Side-chain choices in a minibinder against an ASCH domain-containing protein

The target is an ASCH domain-containing protein from Micrococcales, and the binder is a 70-residue minibinder.

Target sequence: MRILTVRQPWAWAIIHAGKDVENRTRNIAGMYRGPVAIHAGLAAFEKDNAAATAHRMAHGGETDTRIVFGAIIGVANLWAVHQDQDGGNCCPHRPVGGPGGSPWAERGAWHLCLDDARPLREPLPYRGALGLRDLPAIVVEQIGVLL
Starting binder sequence, the first parent sequence: NDDDDDDSEEKYKKVLKKFLKFLEGLSPSSKEKLQKELDNGKPVDEILFEVQKDPKLYDLFYEFIVKNAQ

In silico complex, binder last:
């Protein structure tokens, strides 16, 4: 299992809001496909990010969907990676869409395509990693207990 | 850049120290408690997460992160 560090609120969106594409400027996954731990980093999001602000205000009273930082919040499956030419669907394992595919896909980005998102029962404090790094076996075991 | 987050112990410690300064005029008792935990060698990622579990501190920490994102 590898770790993927994502800025909030986009880490939350992968686990809870159906965000099925993570956009990167390069292929950080190489040939890796399979399970990834979704880590919410300490990287700040834009002050004017209306989606993040609205979500925090709507969910500030509920701890199970609260936005957190510096923790693993769930797992997903990385099933495809490609560089976008058209802002469309990412992978030959799904129907190729024309312009206006996934609303989460950005034009010209490398698309890390995610499915089977599963929240942890509680967040696991952890520091992020550069790129897509392997997790220590003990951490993978801890994640399994929290699923 | 956004693709490759700096995840150094130094970055996490810097964030905590800035948050402690942010607390100085808002919750001196919380600042003192967290400073003691840092001085006693508690891992910084655990301290930052405990802050977020505390209902009193969560909103302050979120406000701090948003203000210091720019």
């Amino acid at each position: 299992m590898r770790i993927l560090t994502v800025r909030q609120p986009w880490a939350w969106a992968i686990i809870h809001a159906g965000k099925d594409v993570e956009n990167r400027t390069r292929n950080i996954a190489g040939m890796y496909r399979g399970p990834v731990a979704i880590h919410a980093g300490l990287a700040a999001f834009e002050k004017d990010n209306a989606a993040a602000t609205a979500h925090r205000m709507a969910h500030g009273g509920e701890t199970d969907t609260r936005i957190v930082f510096g923790a693993i919040i769930g797992v997903a499956n990385l099933w495809a990676v490609h560089q976008d030419q058209d802002g469309g669907n990412c992978c030959p394992h799904r129907p190729v869409g024309g312009p206006g595919g996934s609303p989460w896909a950005e034009r010209g980005a490398w698309h890390l395509c995610l499915d089977d998102a599963r929240p942890l029962r509680e967040p696991l404090p952890y520091r992020g990693a550069l790129g897509l790094r392997d997790l220590p076996a003990i951490v993978v075991e801890q994640i399994g207990v929290l699923l | 850049n956004d693709d490759d987050d700096d995840d150094s112990e130094e970055k996490y410690k810097k964030v905590l120290k800035k948050f402690l300064k942010f607390l100085e005029g808002l919750s001196p008792s919380s600042k003192e408690k967290l400073q003691k935990e840092l001085d006693n060698g508690k891992p910084v990622d655990e301290i930052l997460f405990e802050v977020q579990k505390d209902p009193k501190l969560y909103d302050l920490f979120y406000e701090f992160i948003v203000k210091n994102a720019q």

Every structure, contact and change in binding described here is computed by a model; none of it has been measured.

Describe the change in predicted affinity when the binder takes the mutation Asp7Glu. Asp7 sits in the N-terminal loop, where it packs against the target's Gly128 and hydrogen-bonds to that residue's backbone. Predicted affinity falls, so the parent sequence stays as it was. The model does not place Glu7 with confidence. Glutamate keeps the negative charge and is only slightly longer, and the contacts do not show why it does worse here.

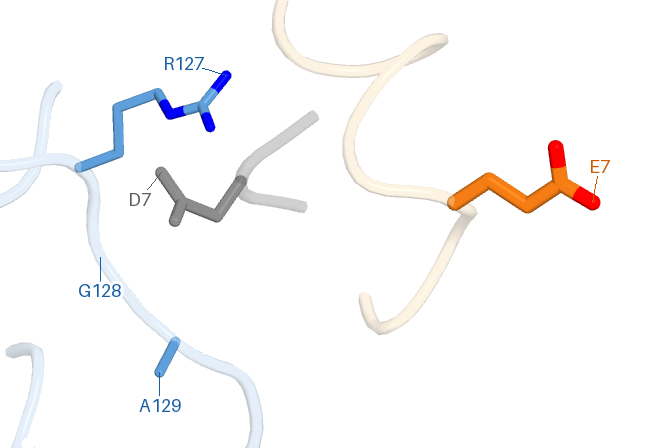
Close-up of Asp7Glu, the variant laid onto the earlier design's pose, with the old side chain gray, the new one orange and the target's Arg127, Gly128 and Ala129 blue. The close-ups each come from a single predicted structure, whose polar contacts are dashed; the text goes by what most predictions agree on, which may be fewer bonds.

Evaluate how Tyr58Trp + Lys67Arg affects this binder compared with the parent sequence. Both positions are in the last helix. Tyr58 packs on the target's Arg66 and hydrogen-bonds to the backbone of its Ile67, while Lys67 has no lasting contact with the target. The pair probably underperforms the parent, which is kept. Neither new side chain settles into a position the model trusts. Tryptophan is larger than tyrosine, which may make it harder to fit, but the two mutations are not separated here.

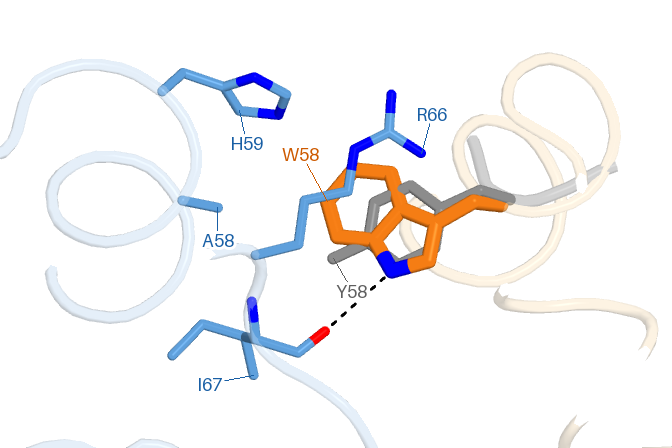
Close-up of Tyr58Trp with the target's Ala58, His59, Arg66 and Ile67.

Is Tyr58Phe + Ile65Ala likely to be harmful to binding? Tyr58 has the contacts just described, and Ile65, further along the same helix, packs on the target's Phe69. No, the pair is likely neutral, and it is not carried forward. Phe58 packs on the target's Ile67 and Phe69. Ala65 touches Ala43 and Phe69, and its backbone hydrogen-bonds with that of Ala44. The binder's Tyr62 and Val66 also gain contacts, while its Asp3 loses its hold on Thr25. A plausible reading is that phenylalanine stays aromatic and similar in size, with gains and losses roughly cancelling.

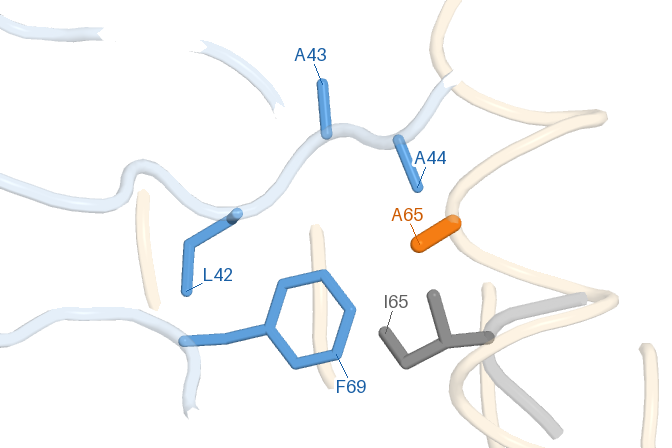
Close-up of Ile65Ala with the target's Leu42, Ala43, Ala44 and Phe69.

Describe the change in predicted affinity resulting from Lys67Gly. Lys67 lies near the end of the last helix and holds on to nothing in the target. Predicted affinity rises, and Gly67 joins the parent sequence. The new residue makes no steady contact either. Elsewhere, two modelled salt bridges disappear, from the binder's Asp4 to the target's Arg26 and from its Glu9 to Arg127. The contacts therefore do not explain the gain.

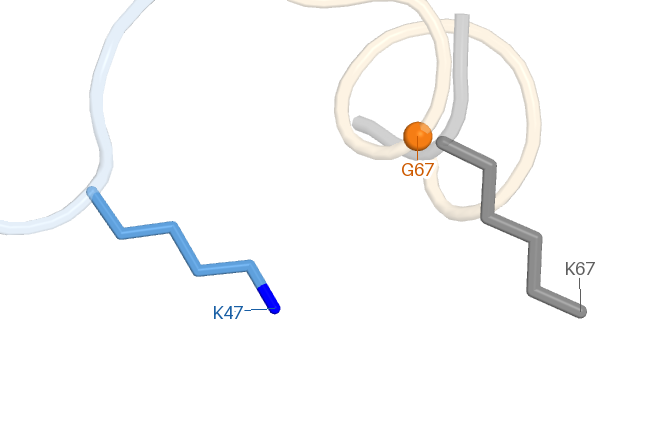
Close-up of Lys67Gly with the target's Lys47.

Evaluate how Asp3Thr + Tyr58Arg affects this binder compared with the parent sequence. Asp3, in the N-terminal loop, packs on the target's Arg24 and Thr25 and hydrogen-bonds to Thr25, including its backbone. Tyr58 packs on Arg66 and hydrogen-bonds to the backbone of Ile67. The double mutant probably underperforms the parent, which is unchanged. The model is unsure where either new side chain goes. Charge offers a likely reason: threonine gives up a negative charge near one target arginine, and Arg58 brings a positive charge towards another.

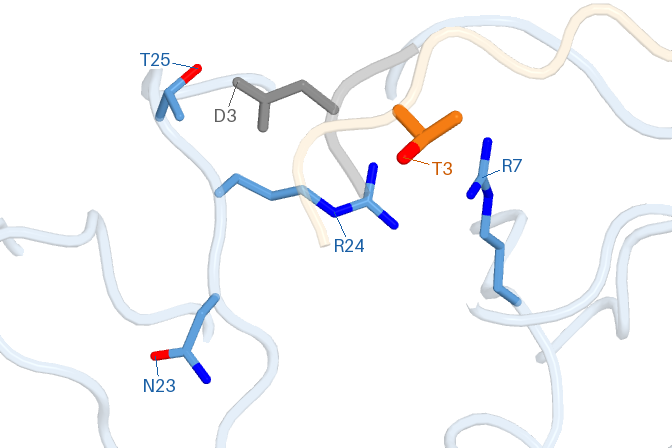
Close-up of Asp3Thr with the target's Arg7, Asn23, Arg24 and Thr25.

Is Asp7Glu + Ile65Lys likely to be harmful to binding? In the current parent, Asp7 packs on the target's Gly128 and hydrogen-bonds to the backbone of Leu42, while Ile65 packs on Phe69. No, the pair is likely beneficial, by a large margin, and both mutations are carried forward. Glu7 now packs on Thr5 and Gly128 and hydrogen-bonds to the backbones of Leu42 and Gly128. Lys65 still packs on Phe69 and adds a hydrogen bond to the backbone of Leu42. The extra polar contacts probably help. Glu7 alone did worse in the starting design, but this round cannot divide the credit.

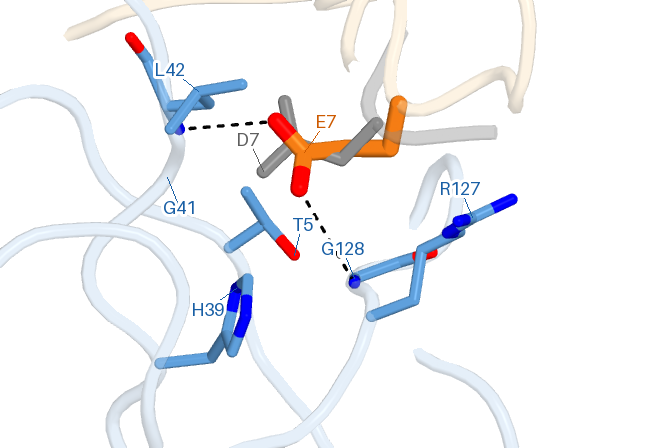
Close-up of Asp7Glu with the target's Thr5, His39, Gly41, Leu42, Arg127 and Gly128.

Describe the change in predicted affinity resulting from Lys65Arg. Lys65 hydrogen-bonds to the backbone of the target's Leu42 and packs on its Phe69. Predicted affinity falls, and lysine stays. Arg65 keeps both contacts and also packs on Ala44, so the listed contacts do not account for the loss. Arginine has the same charge but is bulkier, so size is one possible cause.

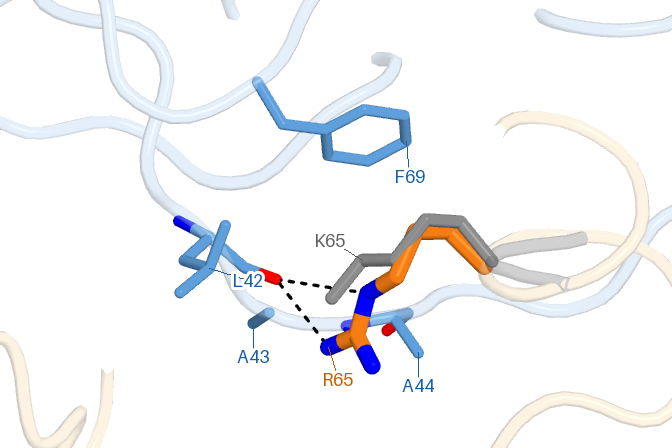
Close-up of Lys65Arg with the target's Leu42, Ala43, Ala44 and Phe69.

Evaluate how Glu7Ser + Val15His affects this binder compared with the parent sequence. Glu7 packs on the target's Thr5 and Gly128 and hydrogen-bonds to the backbones of Leu42 and Gly128. Val15, in the first helix, packs on Leu42. The pair probably underperforms the parent, which stands. Ser7 is left with a hydrogen bond from its own backbone to Arg127, while His15 still packs on Leu42. Serine is short and uncharged, which probably costs the binder the side-chain hydrogen bonds of Glu7, though histidine's share is unknown.

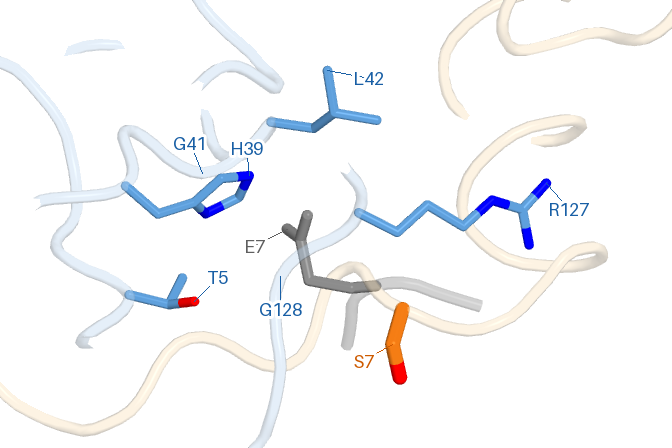
Close-up of Glu7Ser with the target's Thr5, His39, Gly41, Leu42, Arg127 and Gly128.

Is Asp45Ser + Phe49Leu likely to be harmful to binding? Both residues are in the third helix. Asp45 forms a salt bridge with the target's Arg127, and Phe49 packs on Pro123 and Pro125. No, the pair is likely beneficial, and both mutations enter the parent sequence. Ser45 packs on Pro125 and Tyr126, and Leu49 keeps both prolines. Elsewhere, the binder's Tyr12 gains a hydrogen bond to His39. Leucine probably suits the prolines because it is still nonpolar, but the gain cannot be assigned to either mutation.

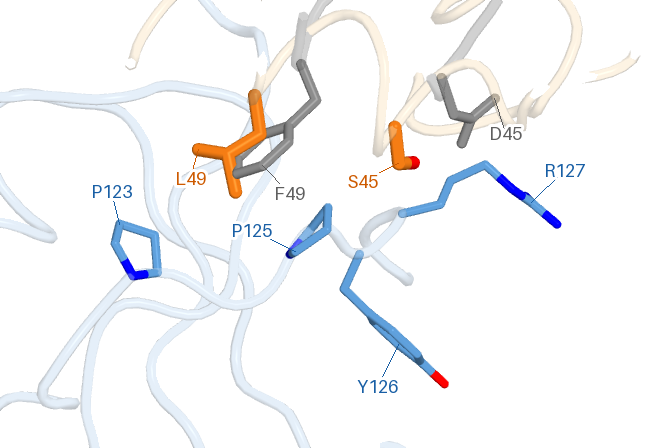
Close-up of Phe49Leu and Asp45Ser with the target's Pro123, Pro125, Tyr126 and Arg127.

Describe the change in predicted affinity resulting from Tyr58Trp, this time on its own. Tyr58 now packs on the target's His59, Arg66 and Ile67 and hydrogen-bonds to the backbone of Ile67. Predicted affinity falls sharply, and tyrosine stays. Trp58 still packs on Arg66 and Ile67 but loses His59 and the hydrogen bond. In the loop, the binder's Asn1, Asp2 and Asp5 lose contacts with Arg7. Tryptophan's extra bulk may be the problem. The missing hydrogen bond is unlikely to be the whole story, since Phe58 lacked it too and held steady, albeit beside a second mutation.

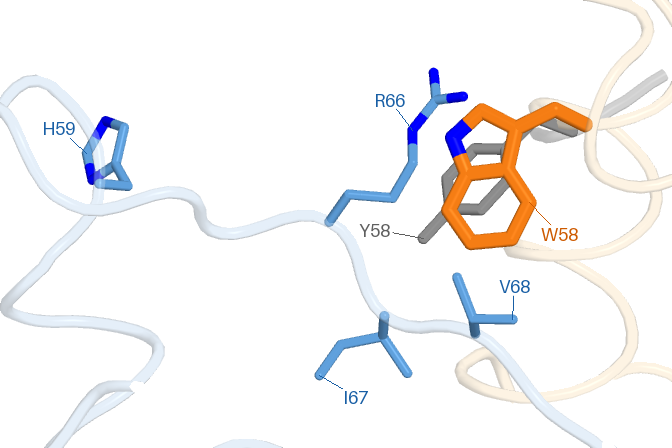
Close-up of Tyr58Trp with the target's His59, Arg66, Ile67 and Val68.

Evaluate how Phe61Leu + Lys65His affects this binder compared with the parent sequence. Both residues, in the last helix, pack on the target's Phe69, and Lys65 also hydrogen-bonds to the backbone of Leu42. The pair probably underperforms the parent by a wide margin, and neither mutation is kept. Leu61 turns to the target's Phe45, and His65 packs on its Phe45, Glu46 and Ala51. The likely cost is the loss of both contacts with Phe69, one of them between two aromatic rings. The two mutations cannot be told apart.

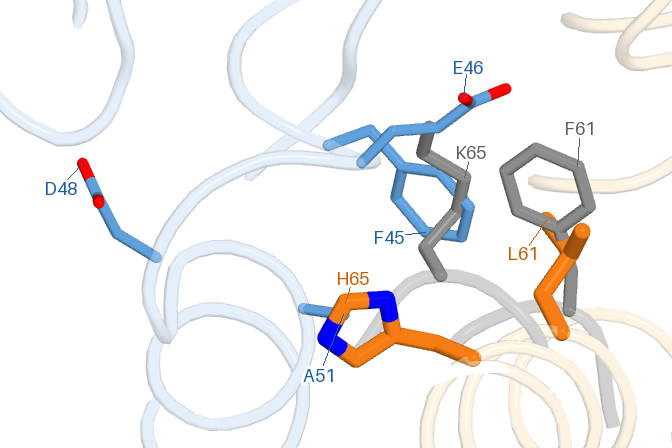
Close-up of Lys65His and Phe61Leu, the old binder laid onto the new pose, with the target's Phe45, Glu46, Asp48 and Ala51.

Is Asn1Leu + Lys65Gln likely to be harmful to binding? Asn1, at the start of the loop, makes a hydrogen bond from its backbone to the target's Arg7. Lys65 has its usual contacts with Leu42 and Phe69. Yes, the pair is likely harmful, and the parent is unchanged. Leu1 packs on Asn23, Arg24 and Thr25, while Gln65 keeps both of lysine's contacts. One possible reason is that a greasy leucine is poorly matched to those polar target residues, though glutamine may also contribute.

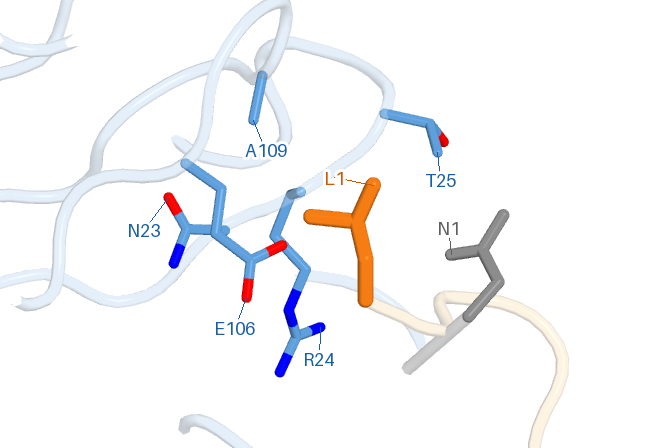
Close-up of Asn1Leu, the old binder laid onto the new pose, with the target's Asn23, Arg24, Thr25, Glu106 and Ala109.

Describe the change in predicted affinity resulting from Tyr12Lys + Tyr58Lys. Tyr12, in the first helix, packs on the target's Leu42, Gly70 and Arg127 and hydrogen-bonds to His39 and to the backbone of Gly128. Tyr58 packs on His59, Arg66 and Ile67 and hydrogen-bonds to the backbone of Ile67. Predicted affinity falls sharply, and both tyrosines stay. Neither lysine can be placed with confidence. Each swap removes an aromatic ring and puts a positive charge near a target arginine, which probably repels it.

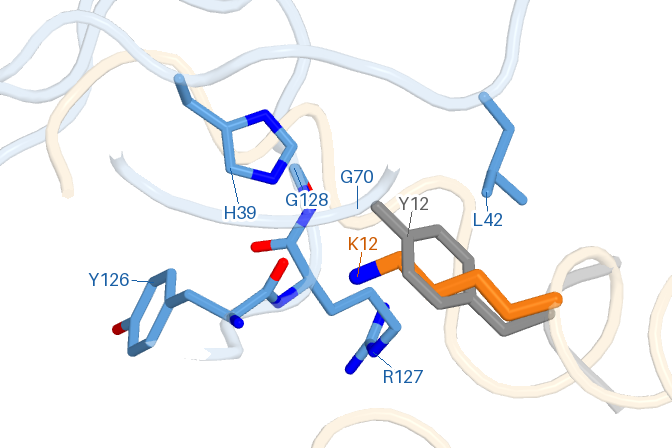
Close-up of Tyr12Lys, the variant laid onto the earlier design's pose, with the target's His39, Leu42, Gly70, Tyr126, Arg127 and Gly128.

Evaluate how Glu9Lys affects this binder compared with the parent sequence. Glu9, at the start of the first helix, packs on the target's Arg127. The mutant probably underperforms the parent, and glutamate is retained. Lys9 packs on the same arginine, but an attractive pair of charges has become a repulsive one, which is the likely reason.

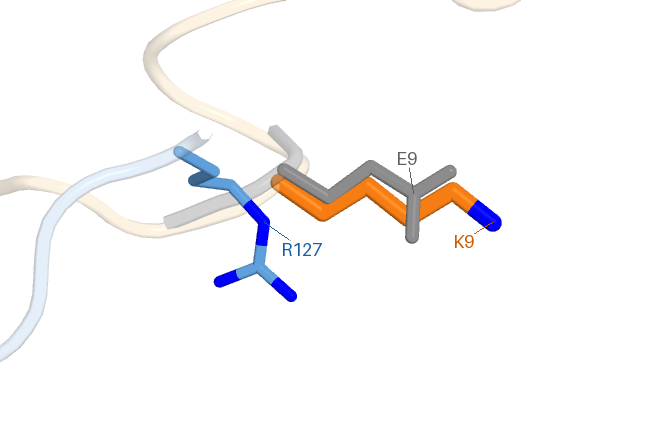
Close-up of Glu9Lys with the target's Arg127.

Is Asp4Glu likely to be harmful to binding? Asp4, in the N-terminal loop, only grazes the target's Leu130. No, it is likely neutral, and the parent keeps aspartate. Glu4 touches Leu130 just as lightly, while the neighbouring Asp3 picks up a salt bridge with Arg26. The same charge at a position with so little contact would be expected to change little.

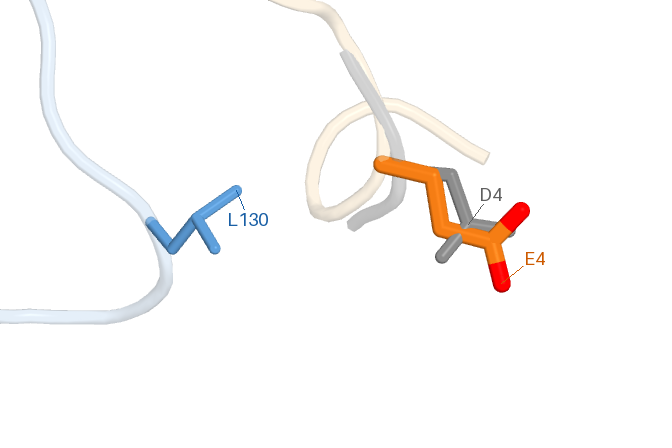
Close-up of Asp4Glu with the target's Leu130.

Describe the change in predicted affinity resulting from Asp5Ser + Leu49Ala. Asp5, in the loop, packs on the target's Arg7 and forms a salt bridge with it. Leu49, in the third helix, packs on Pro123 and Pro125. Predicted affinity falls sharply, and the parent stands. Ser5 makes only faint contact with Thr5, Ala43 and Leu130, and Ala49 keeps Pro125 alone. The binder's Lys53 also loses its salt bridge with Glu122. Serine has no charge to offer Arg7, and alanine is small for the prolines; either or both could explain the drop.

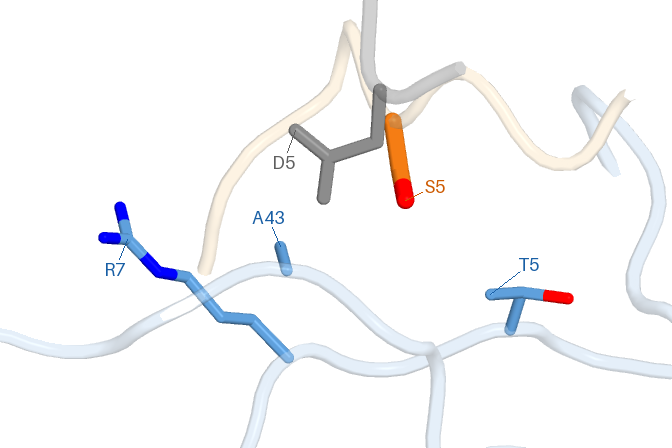
Close-up of Asp5Ser with the target's Thr5, Arg7 and Ala43.

Evaluate how Glu7Leu + Gln70Glu affects this binder compared with the parent sequence. Glu7 packs on the target's Thr5, Gly41 and Gly128, its side chain hydrogen-bonds to the backbones of Leu42 and Gly128, and its own backbone hydrogen-bonds to Arg127. Gln70, the last residue, has no steady contact. The pair probably underperforms the parent by a wide margin and is dropped. The modelled binder shifts on the target, Leu7 is left without a lasting contact, and Glu70 packs on Lys47. Leucine's side chain cannot form hydrogen bonds, which probably matters, though Glu70 is not ruled out.

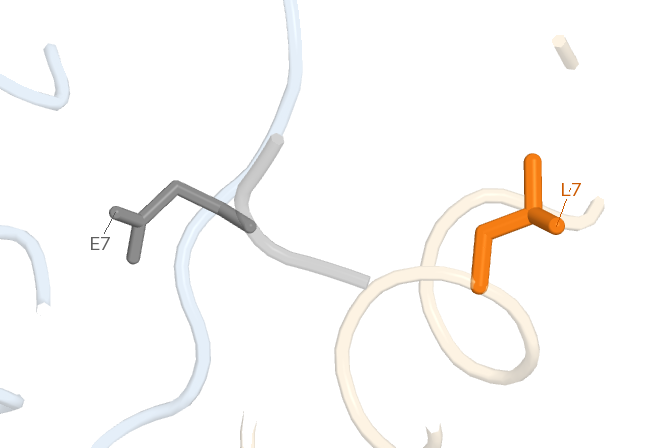
Close-up of Glu7Leu, the old binder laid onto the new pose, with no target residue close enough to be drawn.

Is Asp3Glu + Tyr58Arg likely to be harmful to binding? Asp3 forms a salt bridge with the target's Arg24, and Tyr58 keeps its contacts with His59, Arg66 and Ile67. Yes, the pair is likely harmful, and the parent sequence is unchanged. Glu3 packs on Arg24 and Thr25 and hydrogen-bonds to Thr25, including its backbone. Arg58 sits against Arg66, and the binder's Phe61 loses Phe69. Like charges at position 58 are the likelier cause, although Glu3 was not tested alone.

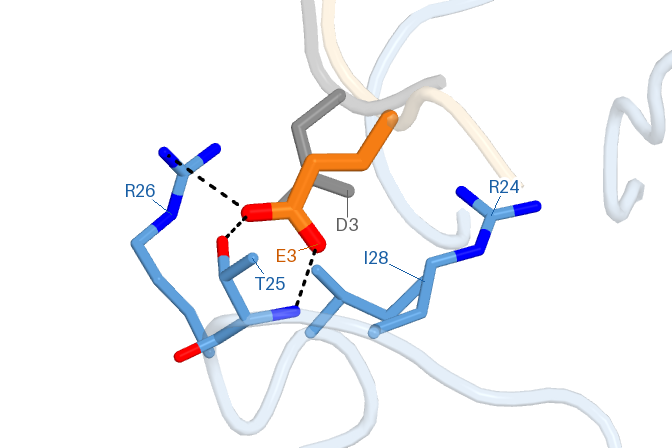
Close-up of Asp3Glu with the target's Arg24, Thr25, Arg26 and Ile28.

The best design overall is the parent sequence that now stands, carrying Asp7Glu, Asp45Ser, Phe49Leu, Ile65Lys and Lys67Gly. It is predicted to bind far better than the starting design, and its interface is modelled with confidence.

Best binder sequence: NDDDDDESEEKYKKVLKKFLKFLEGLSPSSKEKLQKELDNGKPVSEILLEVQKDPKLYDLFYEFKVGNAQ

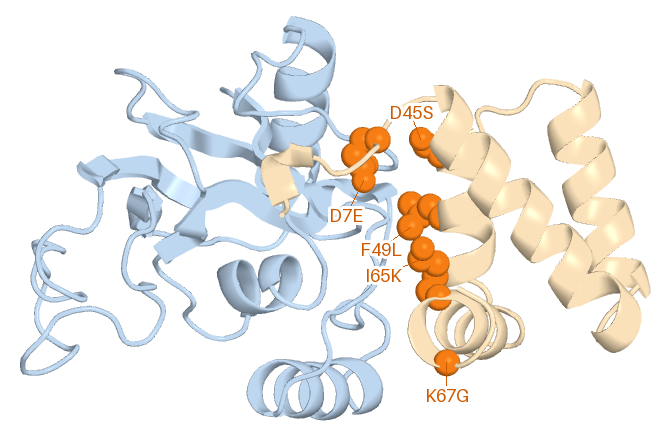
The whole final complex, with the target pale blue, the binder pale orange and the side chains that differ from the start shown as orange spheres.

What does this target want from a binder? The predictions favor an acidic N-terminal loop facing the target's arginines: Asp2 and Asp5 pair with Arg7, and Asp2 and Asp3 with Arg24. Uncharged replacements at positions 3 and 5 came with losses, though always beside another mutation. Position 4 tolerates glutamate. At position 7, glutamate is favored alongside Lys65, where it reaches the backbones of Leu42 and Gly128; serine and leucine did worse, each in a pair.

In the first helix, the predictions favor a negative charge at position 9, beside Arg127, and tyrosine at position 12. In the third, they favor a nonpolar side chain at position 49, big enough to cover Pro123 and Pro125, with serine acceptable at position 45.

In the last helix, Tyr58 is the clearest preference: tryptophan alone is predicted to be much worse, and lysine and arginine fared badly in pairs, while phenylalanine held steady in its pair. Phe61 belongs against Phe69. Lysine is favored at position 65 over arginine, and over histidine and glutamine in pairs. Glycine at position 67 helps for reasons the contacts do not show.

Above all, the predictions advise against placing positive charges beside Arg66 or Arg127, and against giving up the polar side chain at position 7.